# Changing a minibinder against an HPt domain-containing protein

The starting design was a 94-residue minibinder, and its target was an HPt domain-containing protein from Bacteroidota. All structures and outcomes here come from computational prediction and may differ from real binding.

Target sequence: MKPARNYNLDYLDELSGGDESFKTEMIRHFIGNSPIVLANLRGFLEDEEWKKFRDEIHKFTPNLNMMGISEIIPVANELERLSEKVIEVDRIPDLYSGFEQHVRMALAELVSDFS

Starting design: MLELIKKVLKVIKKNPGKNKKREKILYDLVEIVYFLVKDDLDDDDDDDDDEEDLKELAKLFKKLLKAIKKDPDNLEEIFKIRRAIMRVVLRMEQ

In silico complex, binder last:
């Protein structure tokens, strides 16, 4: 019935307890904030600012959990690990490309479904 | 921001229990708000009075995160911190 989505609002629905105003506000926050986070991450990656890249991923992860964008969480965790330890950094651009693509896909679905 | 904080405080009041799934969800929610306050504090250059209140909010939200992690069933401590946050929010709305 419902098309498959790259987000899952069960987390948010349980928390909101049927409060549609709260749910809508959290979704709007994610929609507004995520493009800024992605731009920051790209800039930090290009500038090889691994501490800042790690911190931005770390701050973003609870937002991904809240929207149930669960398939990308392992990639977010790996990006955080690599950038925190500054190891295997040659893997980060490809991993981030996949991460960004997936987040933008979920973001587009949320915009379509809730705008 | 202040309206979102008030809604979050309402959610905290409604979360009564030992449900581990709710503990994680609540922690994630509070962490989102904590980072919002920290970001606003870093960018606030319009009102020096709000800066001190934002610093207090950041401290209280950090204390709330620690309290939830230490013992999510200690509702007395969690609600005490919630009330302190509400007092700051109401002061800022004046």
């Amino acid at each position: 019935m419902k098309p498959a989505r790259n987000y899952n609002l069960d987390y948010l629905d349980e928390l909101s307890g049927g409060d549609e105003s709260f749910k809508t506000e959290m979704i709007r926050h994610f929609i507004g904030n995520s493009p800024i986070v992605l731009a920051n991450l790209r800039g930090f990656l290009e500038d090889e600012e691994w501490k800042k890249f790690r911190d931005e991923i770390h701050k973003f992860t609870p937002n991904l959990n809240m929207m149930g964008i669960s398939e990308i969480i392992p990639v977010a965790n790996e990006l955080e690990r690599l950038s925190e330890k500054v190891i295997e950094v040659d893997r980060i651009p490809d991993l981030y490309s996949g991460f960004e693509q997936h987040v933008r896909m979920a973001l587009a679905e949320l915009v379509s479904d809730f705008s | 921001m202040l309206e979102l904080i008030k809604k979050v405080l309402k959610v905290i009041k409604k979360n009564p229990g030992k449900n581990k799934k709710r503990e994680k969800i609540l922690y994630d929610l509070v962490e989102i708000v904590y980072f919002l306050v920290k970001d606003d504090l870093d960018d606030d250059d319009d009102d020096d009075d709000d800066e001190e209140d934002l610093k207090e909010l950041a401290k209280l939200f950090k204390k709330l995160l620690k309290a939830i992690k230490k013992d999510p069933d200690n509702l007395e401590e969690i609600f005490k911190i919630r009330r302190a946050i509400m007092r700051v929010v109401l002061r800022m709305e004046q």

The binder laid two helices against a largely helical surface. From its first helix, Leu4, Lys7 and Val11 met a patch formed by the target's Leu15, Ser21, Phe22 and Glu25. Its second helix began with salt bridges from Lys21 and Arg22 to the target's Glu14. Next, Ile25, Leu29 and Ile32 lay along a mostly nonpolar strip that included the target's Leu15, Met26, Pro62 and Met66. At the far end, the binder's Phe35 and Asp39 met the target's Lys59.

Each design below was made from the best one so far, the incumbent, and compared with it.

## Leucine 4 to arginine

With leucine 4 changed to arginine, the design was predicted to bind much more weakly. The binder's Leu4 had rested against the target's Glu25, so a positive charge might have seemed a good match. However, the prediction found no reliable placement for the binder, leaving no new contacts to explain the loss.

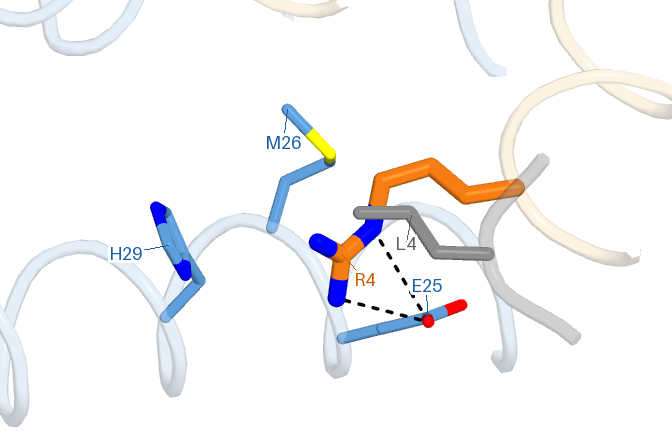
Binder leucine 4 to arginine near the target's Glu25, Met26 and His29, with the old side chain gray, the new one orange and target residues blue. Each close-up shows one of several predicted models, with close polar atoms joined by dashes; a bond that most other predictions lack is treated as absent in the text.

## Leucine 29 to alanine and lysine 38 to glutamate

Changing leucine 29 to alanine and lysine 38 to glutamate gave tighter predicted binding, and this design became the incumbent. In the second helix, Leu29 had pressed against the target's Leu15, Phe22 and Met26, whereas alanine only grazed Leu15 and Met66. Residue 38 made no lasting target contact in either form.

The binder's Leu4 now also reached the target's Met26 and His29, although Lys7 lost its salt bridge to Glu25. Removing bulk may have let the first helix settle differently, but neither change was tested alone, so the credit cannot be assigned.

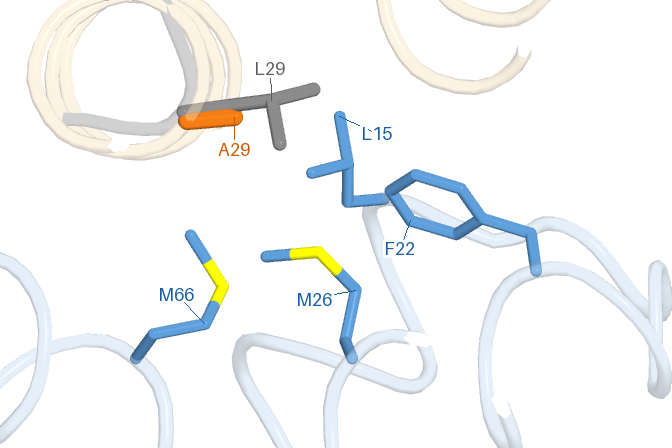
Binder leucine 29 to alanine, with the target's Leu15, Phe22, Met26 and Met66.

## Isoleucine 32 to alanine

Predicted binding became much weaker when isoleucine 32 was changed to alanine. Isoleucine had packed against the target's Pro62, Asn63 and Met66, which the lone methyl group hardly reached. The binder's Ile25 also lost the target's Glu14 and Met66, and Leu4 lost His29, while Val8 gained Phe22. Ile32 probably both filled a nonpolar site and steadied the surrounding interface.

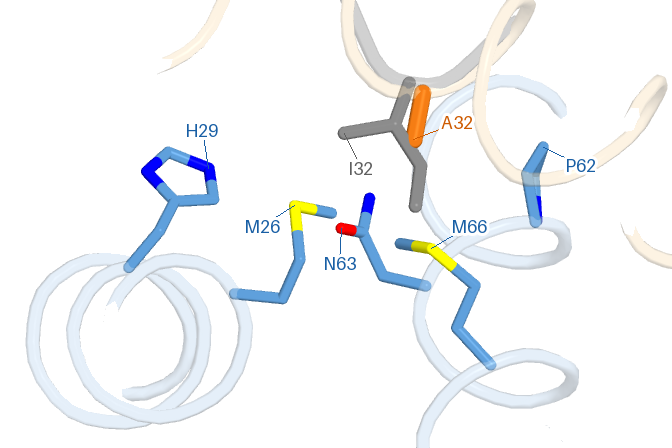
Binder isoleucine 32 to alanine, with the target's Met26, His29, Pro62, Asn63 and Met66.

## Valine 11 to alanine and isoleucine 25 to methionine

Together, valine 11 to alanine and isoleucine 25 to methionine left predicted binding about the same, and the incumbent stayed. Ala11 kept only a light touch on the target's Leu15 and Phe22, where valine had packed. Met25 retained isoleucine's contacts with the target's Tyr11, Glu14 and Leu15 but missed Met66. Either both changes were tolerated or their effects offset each other.

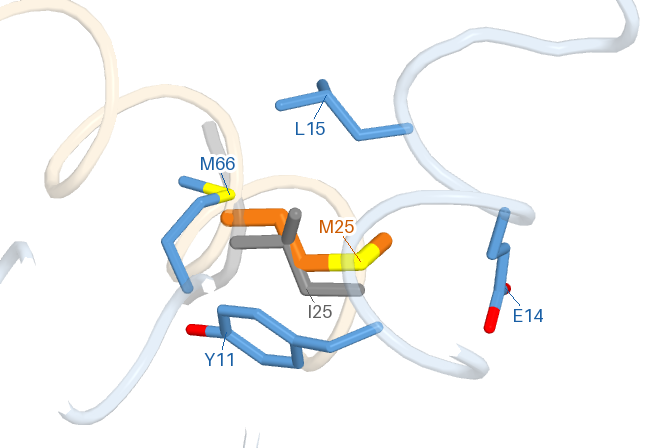
Binder isoleucine 25 to methionine, with the target's Tyr11, Glu14, Leu15 and Met66.

## Phenylalanine 35 to leucine

The design carrying phenylalanine 35 to leucine was predicted to bind much more weakly. Both side chains lay against the target's Lys59, so the contacts alone did not explain this. An aromatic ring can cover a lysine's hydrocarbon chain and attract its charge through a cation–π interaction, and leucine may have been a poor substitute for that flat face.

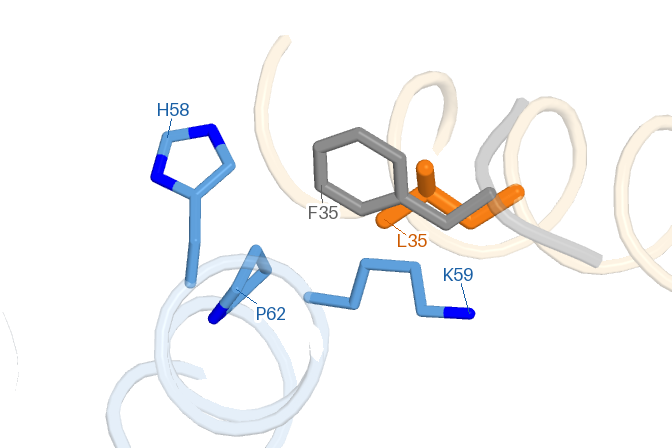
Binder phenylalanine 35 to leucine, with the target's His58, Lys59 and Pro62.

## Leucine 26 to isoleucine and phenylalanine 35 to leucine

Pairing leucine 26 to isoleucine with phenylalanine 35 to leucine also gave much weaker predicted binding. Residue 26, in the second helix, merely brushed the target's Leu15 before and after. Leu35 again lay on the target's Lys59, and the binder's Ile25 lost Met66. Since Leu35 alone had caused a large loss, this design said little about Ile26.

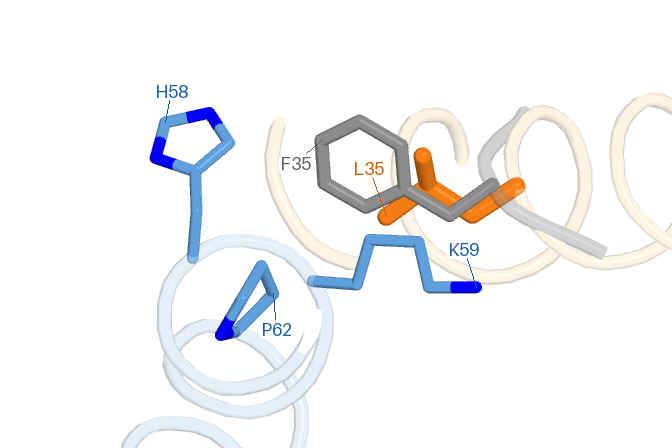
Binder phenylalanine 35 to leucine in the paired design, with the target's His58, Lys59 and Pro62.

## Valine 11 to leucine

After valine 11 was changed to leucine, the binder was predicted to bind more weakly. Leucine met the same target residues, Leu15 and Phe22, while the binder's Leu4 lost touch with His29. The larger branched side chain may have nudged the first helix out of place without finding a new partner.

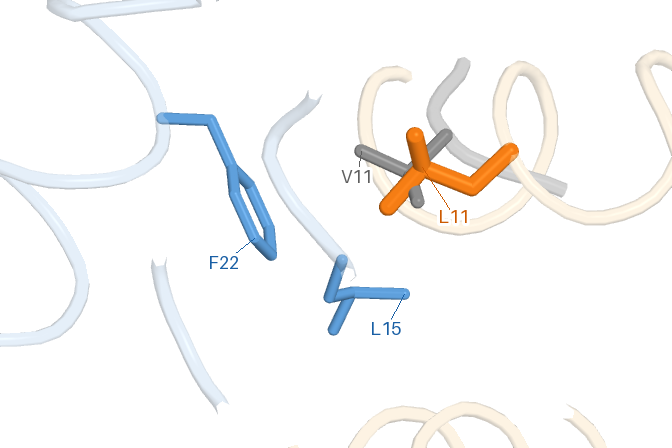
Binder valine 11 to leucine, with the target's Leu15 and Phe22.

## Glutamate 31 to tyrosine

Glutamate 31 to tyrosine produced a design predicted to bind much more weakly. Both residues packed against the target's Pro62 from the second helix. Aromatic rings often stack well on proline, but here the ring added no partner and a negative charge was removed. The contacts gave no clear reason for so large a loss.

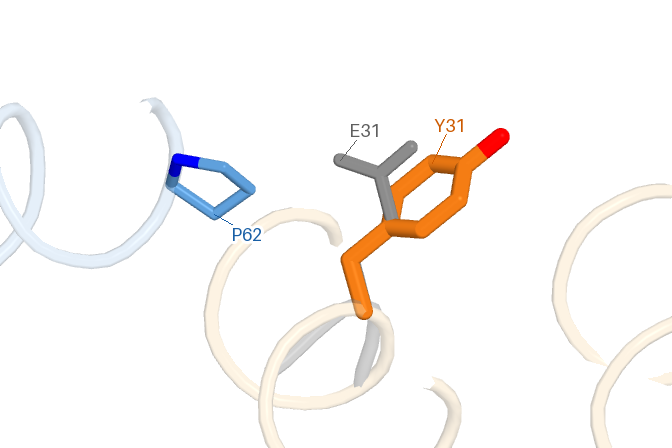
Binder glutamate 31 to tyrosine, with the target's Pro62.

## Valine 11 to methionine

With valine 11 changed to methionine, the design was predicted to bind more tightly and became the incumbent. Methionine kept the target's Leu15 and Phe22 and extended to Ser16 and the loop residue Asp19. In the binder's adjoining loop, Lys14 gained a hydrogen bond to the backbone of the target's Ser16, and Asn19 gained one to Glu14.

Leucine had been unfavorable here, so added size was not enough. Methionine's unbranched, flexible chain probably followed the surface in a way that leucine could not.

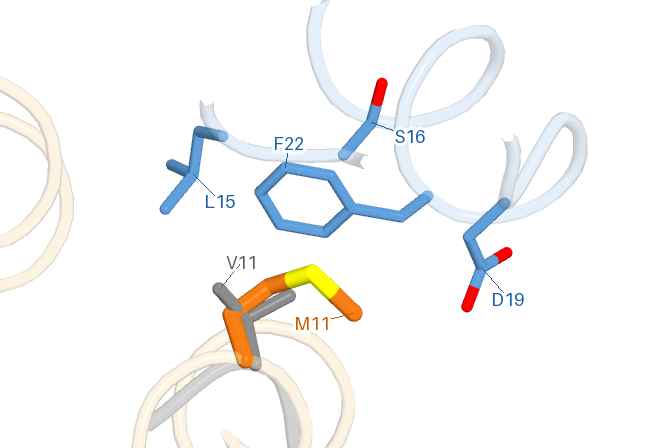
Binder valine 11 to methionine, with the target's Leu15, Ser16, Asp19 and Phe22.

## Isoleucine 32 to methionine and aspartate 39 to glycine

Much weaker binding was predicted for isoleucine 32 to methionine combined with aspartate 39 to glycine. Met32 kept the target's Asn63 but traded Pro62 and Met66 for Met26 and His29. Glycine gave up the salt bridge to the target's Lys59, and the binder's Lys14 lost its hydrogen bond to Ser16. The shifted packing, the missing charge or glycine's tendency to loosen helices could each have contributed.

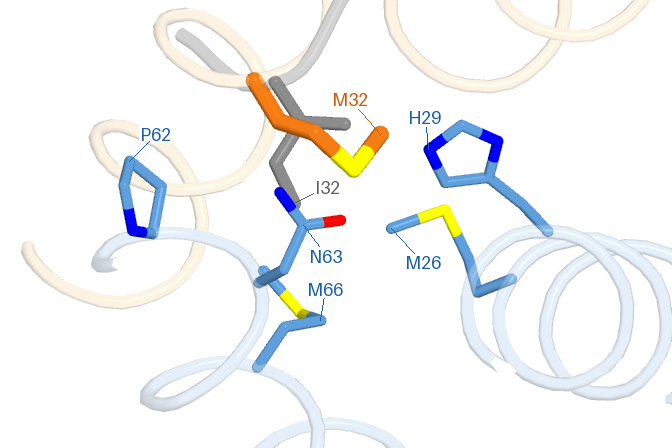
Binder isoleucine 32 to methionine, with the target's Met26, His29, Pro62, Asn63 and Met66.

## Lysine 21 to arginine

Changing lysine 21 to arginine weakened predicted binding. In this incumbent, Lys21 no longer held a steady target contact, whereas arginine packed against the target's Glu14 and formed a salt bridge with it. Meanwhile, the binder's Lys14 lost its hydrogen bond to the target's Ser16 backbone. Exposed salt bridges compete with water, so the new one may have been worth little.

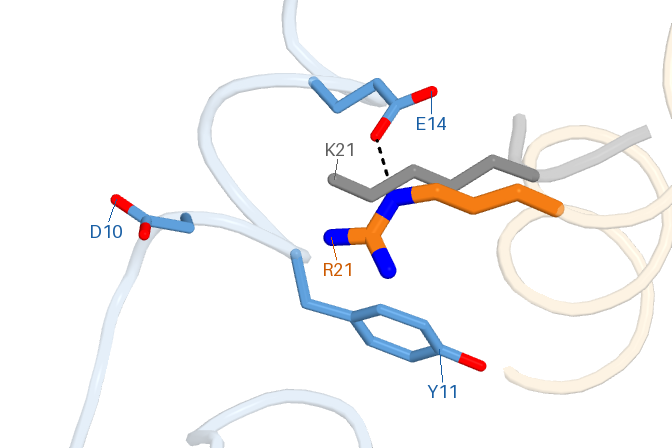
Binder lysine 21 to arginine, with the target's Asp10, Tyr11 and Glu14.

## Phenylalanine 35 to tyrosine

The design with phenylalanine 35 changed to tyrosine was predicted to bind more weakly. Phenylalanine had by now come to touch the target's Pro62 as well as Lys59, and tyrosine kept only Lys59. The binder's Lys14 and Asn19 lost their hydrogen bonds, while Lys7 and Lys21 regained salt bridges to the target's Glu25 and Glu14. The loss was smaller than with leucine, consistent with the ring mattering, although the incumbents differed.

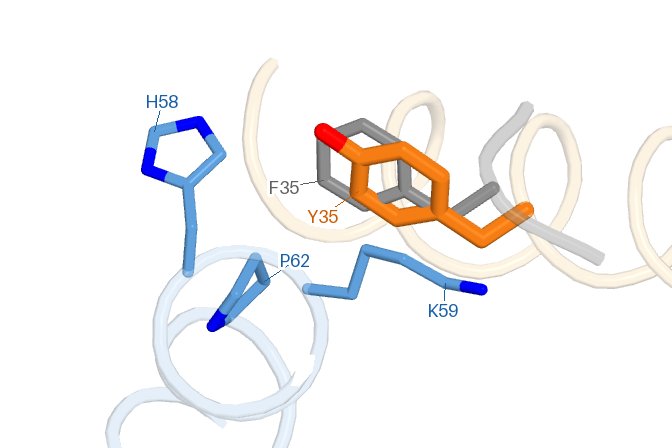
Binder phenylalanine 35 to tyrosine, with the target's His58, Lys59 and Pro62.

## Lysine 7 to glutamine

Tighter binding was predicted for lysine 7 to glutamine, which made this design the incumbent. Glutamine preserved lysine's hydrogen bond to the target's Ser21 and its packing on Phe22 and Glu25. It also packed against Ser21 and hydrogen-bonded to the Phe22 backbone. A neutral amide can both donate and accept hydrogen bonds and is easier to bury than a charge, which probably suited this spot.

Elsewhere, the binder's Glu3 reached the target's Glu25, Lys14 formed a salt bridge with Asp19, and Lys24 hydrogen-bonded to Tyr11.

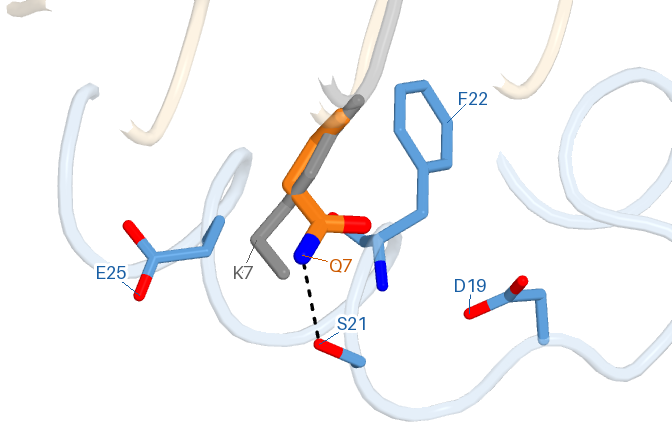
Binder lysine 7 to glutamine, with the target's Asp19, Ser21, Phe22 and Glu25.

## Aspartate 28 to proline

When aspartate 28 became proline, the design was predicted to bind much more weakly. Aspartate had hydrogen-bonded to the target's Tyr11 and packed against Tyr11 and Pro62, but proline kept only the Tyr11 packing. Proline also lacks the backbone NH that a helix relies on and may have distorted the second helix. The effect reached the first helix, where Glu3 and Gln7 lost their newly gained contacts.

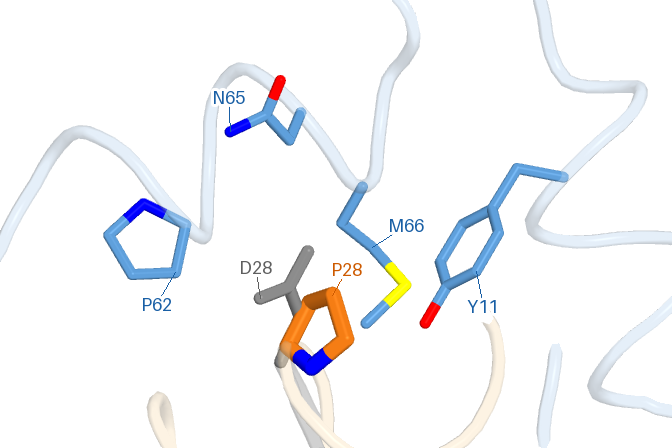
Binder aspartate 28 to proline, with the target's Tyr11, Pro62, Asn65 and Met66.

## Lysine 21 to arginine and phenylalanine 35 to tyrosine

Combining lysine 21 to arginine with phenylalanine 35 to tyrosine made no clear difference to predicted binding, so the incumbent remained. As before, Arg21 added a salt bridge to the target's Glu14, and Tyr35 held Lys59 but not Pro62. The binder's Lys24 lost its hydrogen bond to the target's Tyr11.

Each change had been unfavorable alone, before Gln7 was present. The contacts did not explain the difference, a reminder that an effect seen in one sequence need not transfer to another.

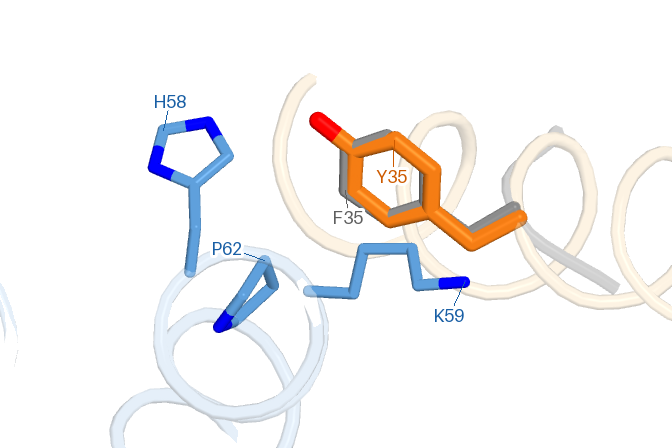
Binder phenylalanine 35 to tyrosine in the paired design, with the target's His58, Lys59 and Pro62.

## Methionine 1 to leucine

Methionine 1 to leucine led to much weaker predicted binding. Neither side chain made a steady target contact from the binder's N-terminus, so the interface offered no explanation.

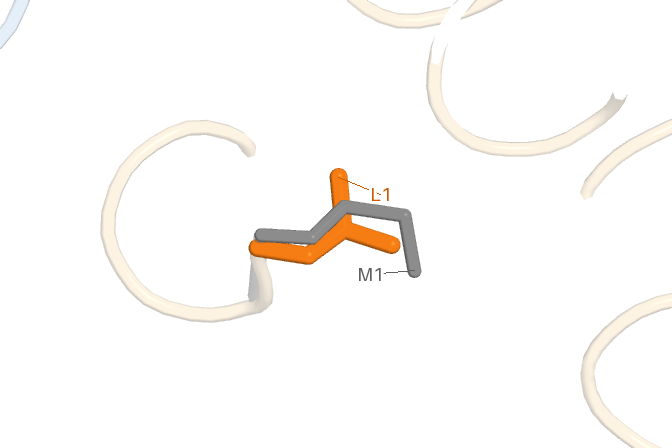
Binder methionine 1 to leucine, with no target residue near enough to be drawn.

## Leucine 4 to tryptophan and methionine 11 to valine

A design with leucine 4 to tryptophan and methionine 11 to valine was predicted to bind much more weakly. Tryptophan met the same target residues as leucine: Glu25, Met26 and His29. Valine kept Leu15 but gave up Ser16, Asp19 and Phe22, and the binder's Glu3 and Gln7 lost contacts too. Reversing the favorable Met11 change probably cost something, and the bulky ring may have displaced the first helix, but their shares could not be separated.

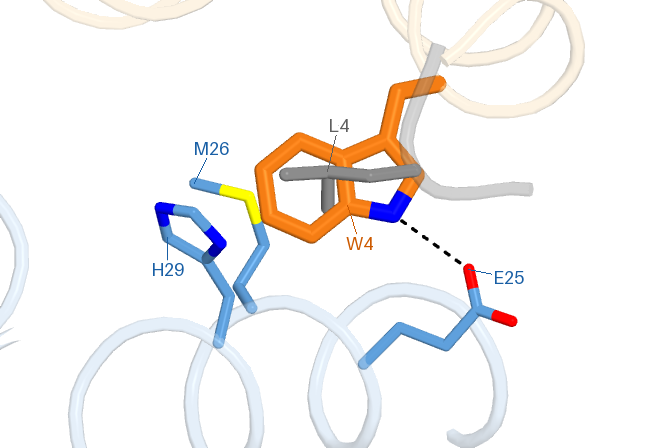
Binder leucine 4 to tryptophan, with the target's Glu25, Met26 and His29.

## The final design

The best design carried lysine 7 to glutamine, valine 11 to methionine, leucine 29 to alanine and lysine 38 to glutamate. It was predicted to bind much more tightly than the starting design, with a confidently modelled interface.

Final design: MLELIKQVLKMIKKNPGKNKKREKILYDAVEIVYFLVEDDLDDDDDDDDDEEDLKELAKLFKKLLKAIKKDPDNLEEIFKIRRAIMRVVLRMEQ

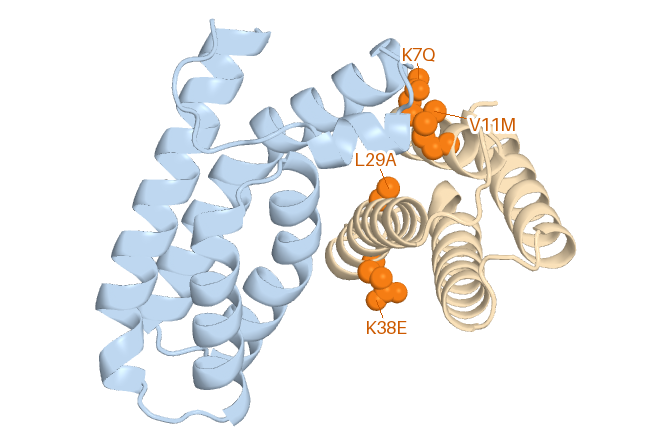
The final complex, with the target pale blue, the binder pale orange and side chains that differ from the start shown as orange spheres.

## What this target wants from a binder

On the binder's first helix, the predictions favored leucine at position 4 against the target's Glu25, Met26 and His29. They preferred a neutral amide at 7 beside Ser21 and Phe22, and a long, flexible methionine at 11 reaching from Leu15 to Asp19.

On the second helix, they favored isoleucine at 32 against the target's Pro62, Asn63 and Met66, and an aromatic ring, preferably phenylalanine, at 35 over Lys59. Binder Ile25 covered the target's Tyr11 and Leu15, with Asp28 hydrogen-bonding to Tyr11, Glu31 on Pro62 and Asp39 paired with Lys59. Alanine at 29 was favored, though tested only alongside Glu38.

The predictions disfavored arginine at binder position 4, leucine at 11 or 35, proline at 28, tyrosine at 31, alanine at 32 and, without evident reason, leucine at 1. Overall, they rewarded side chains shaped to the local surface more than added bulk or extra salt bridges.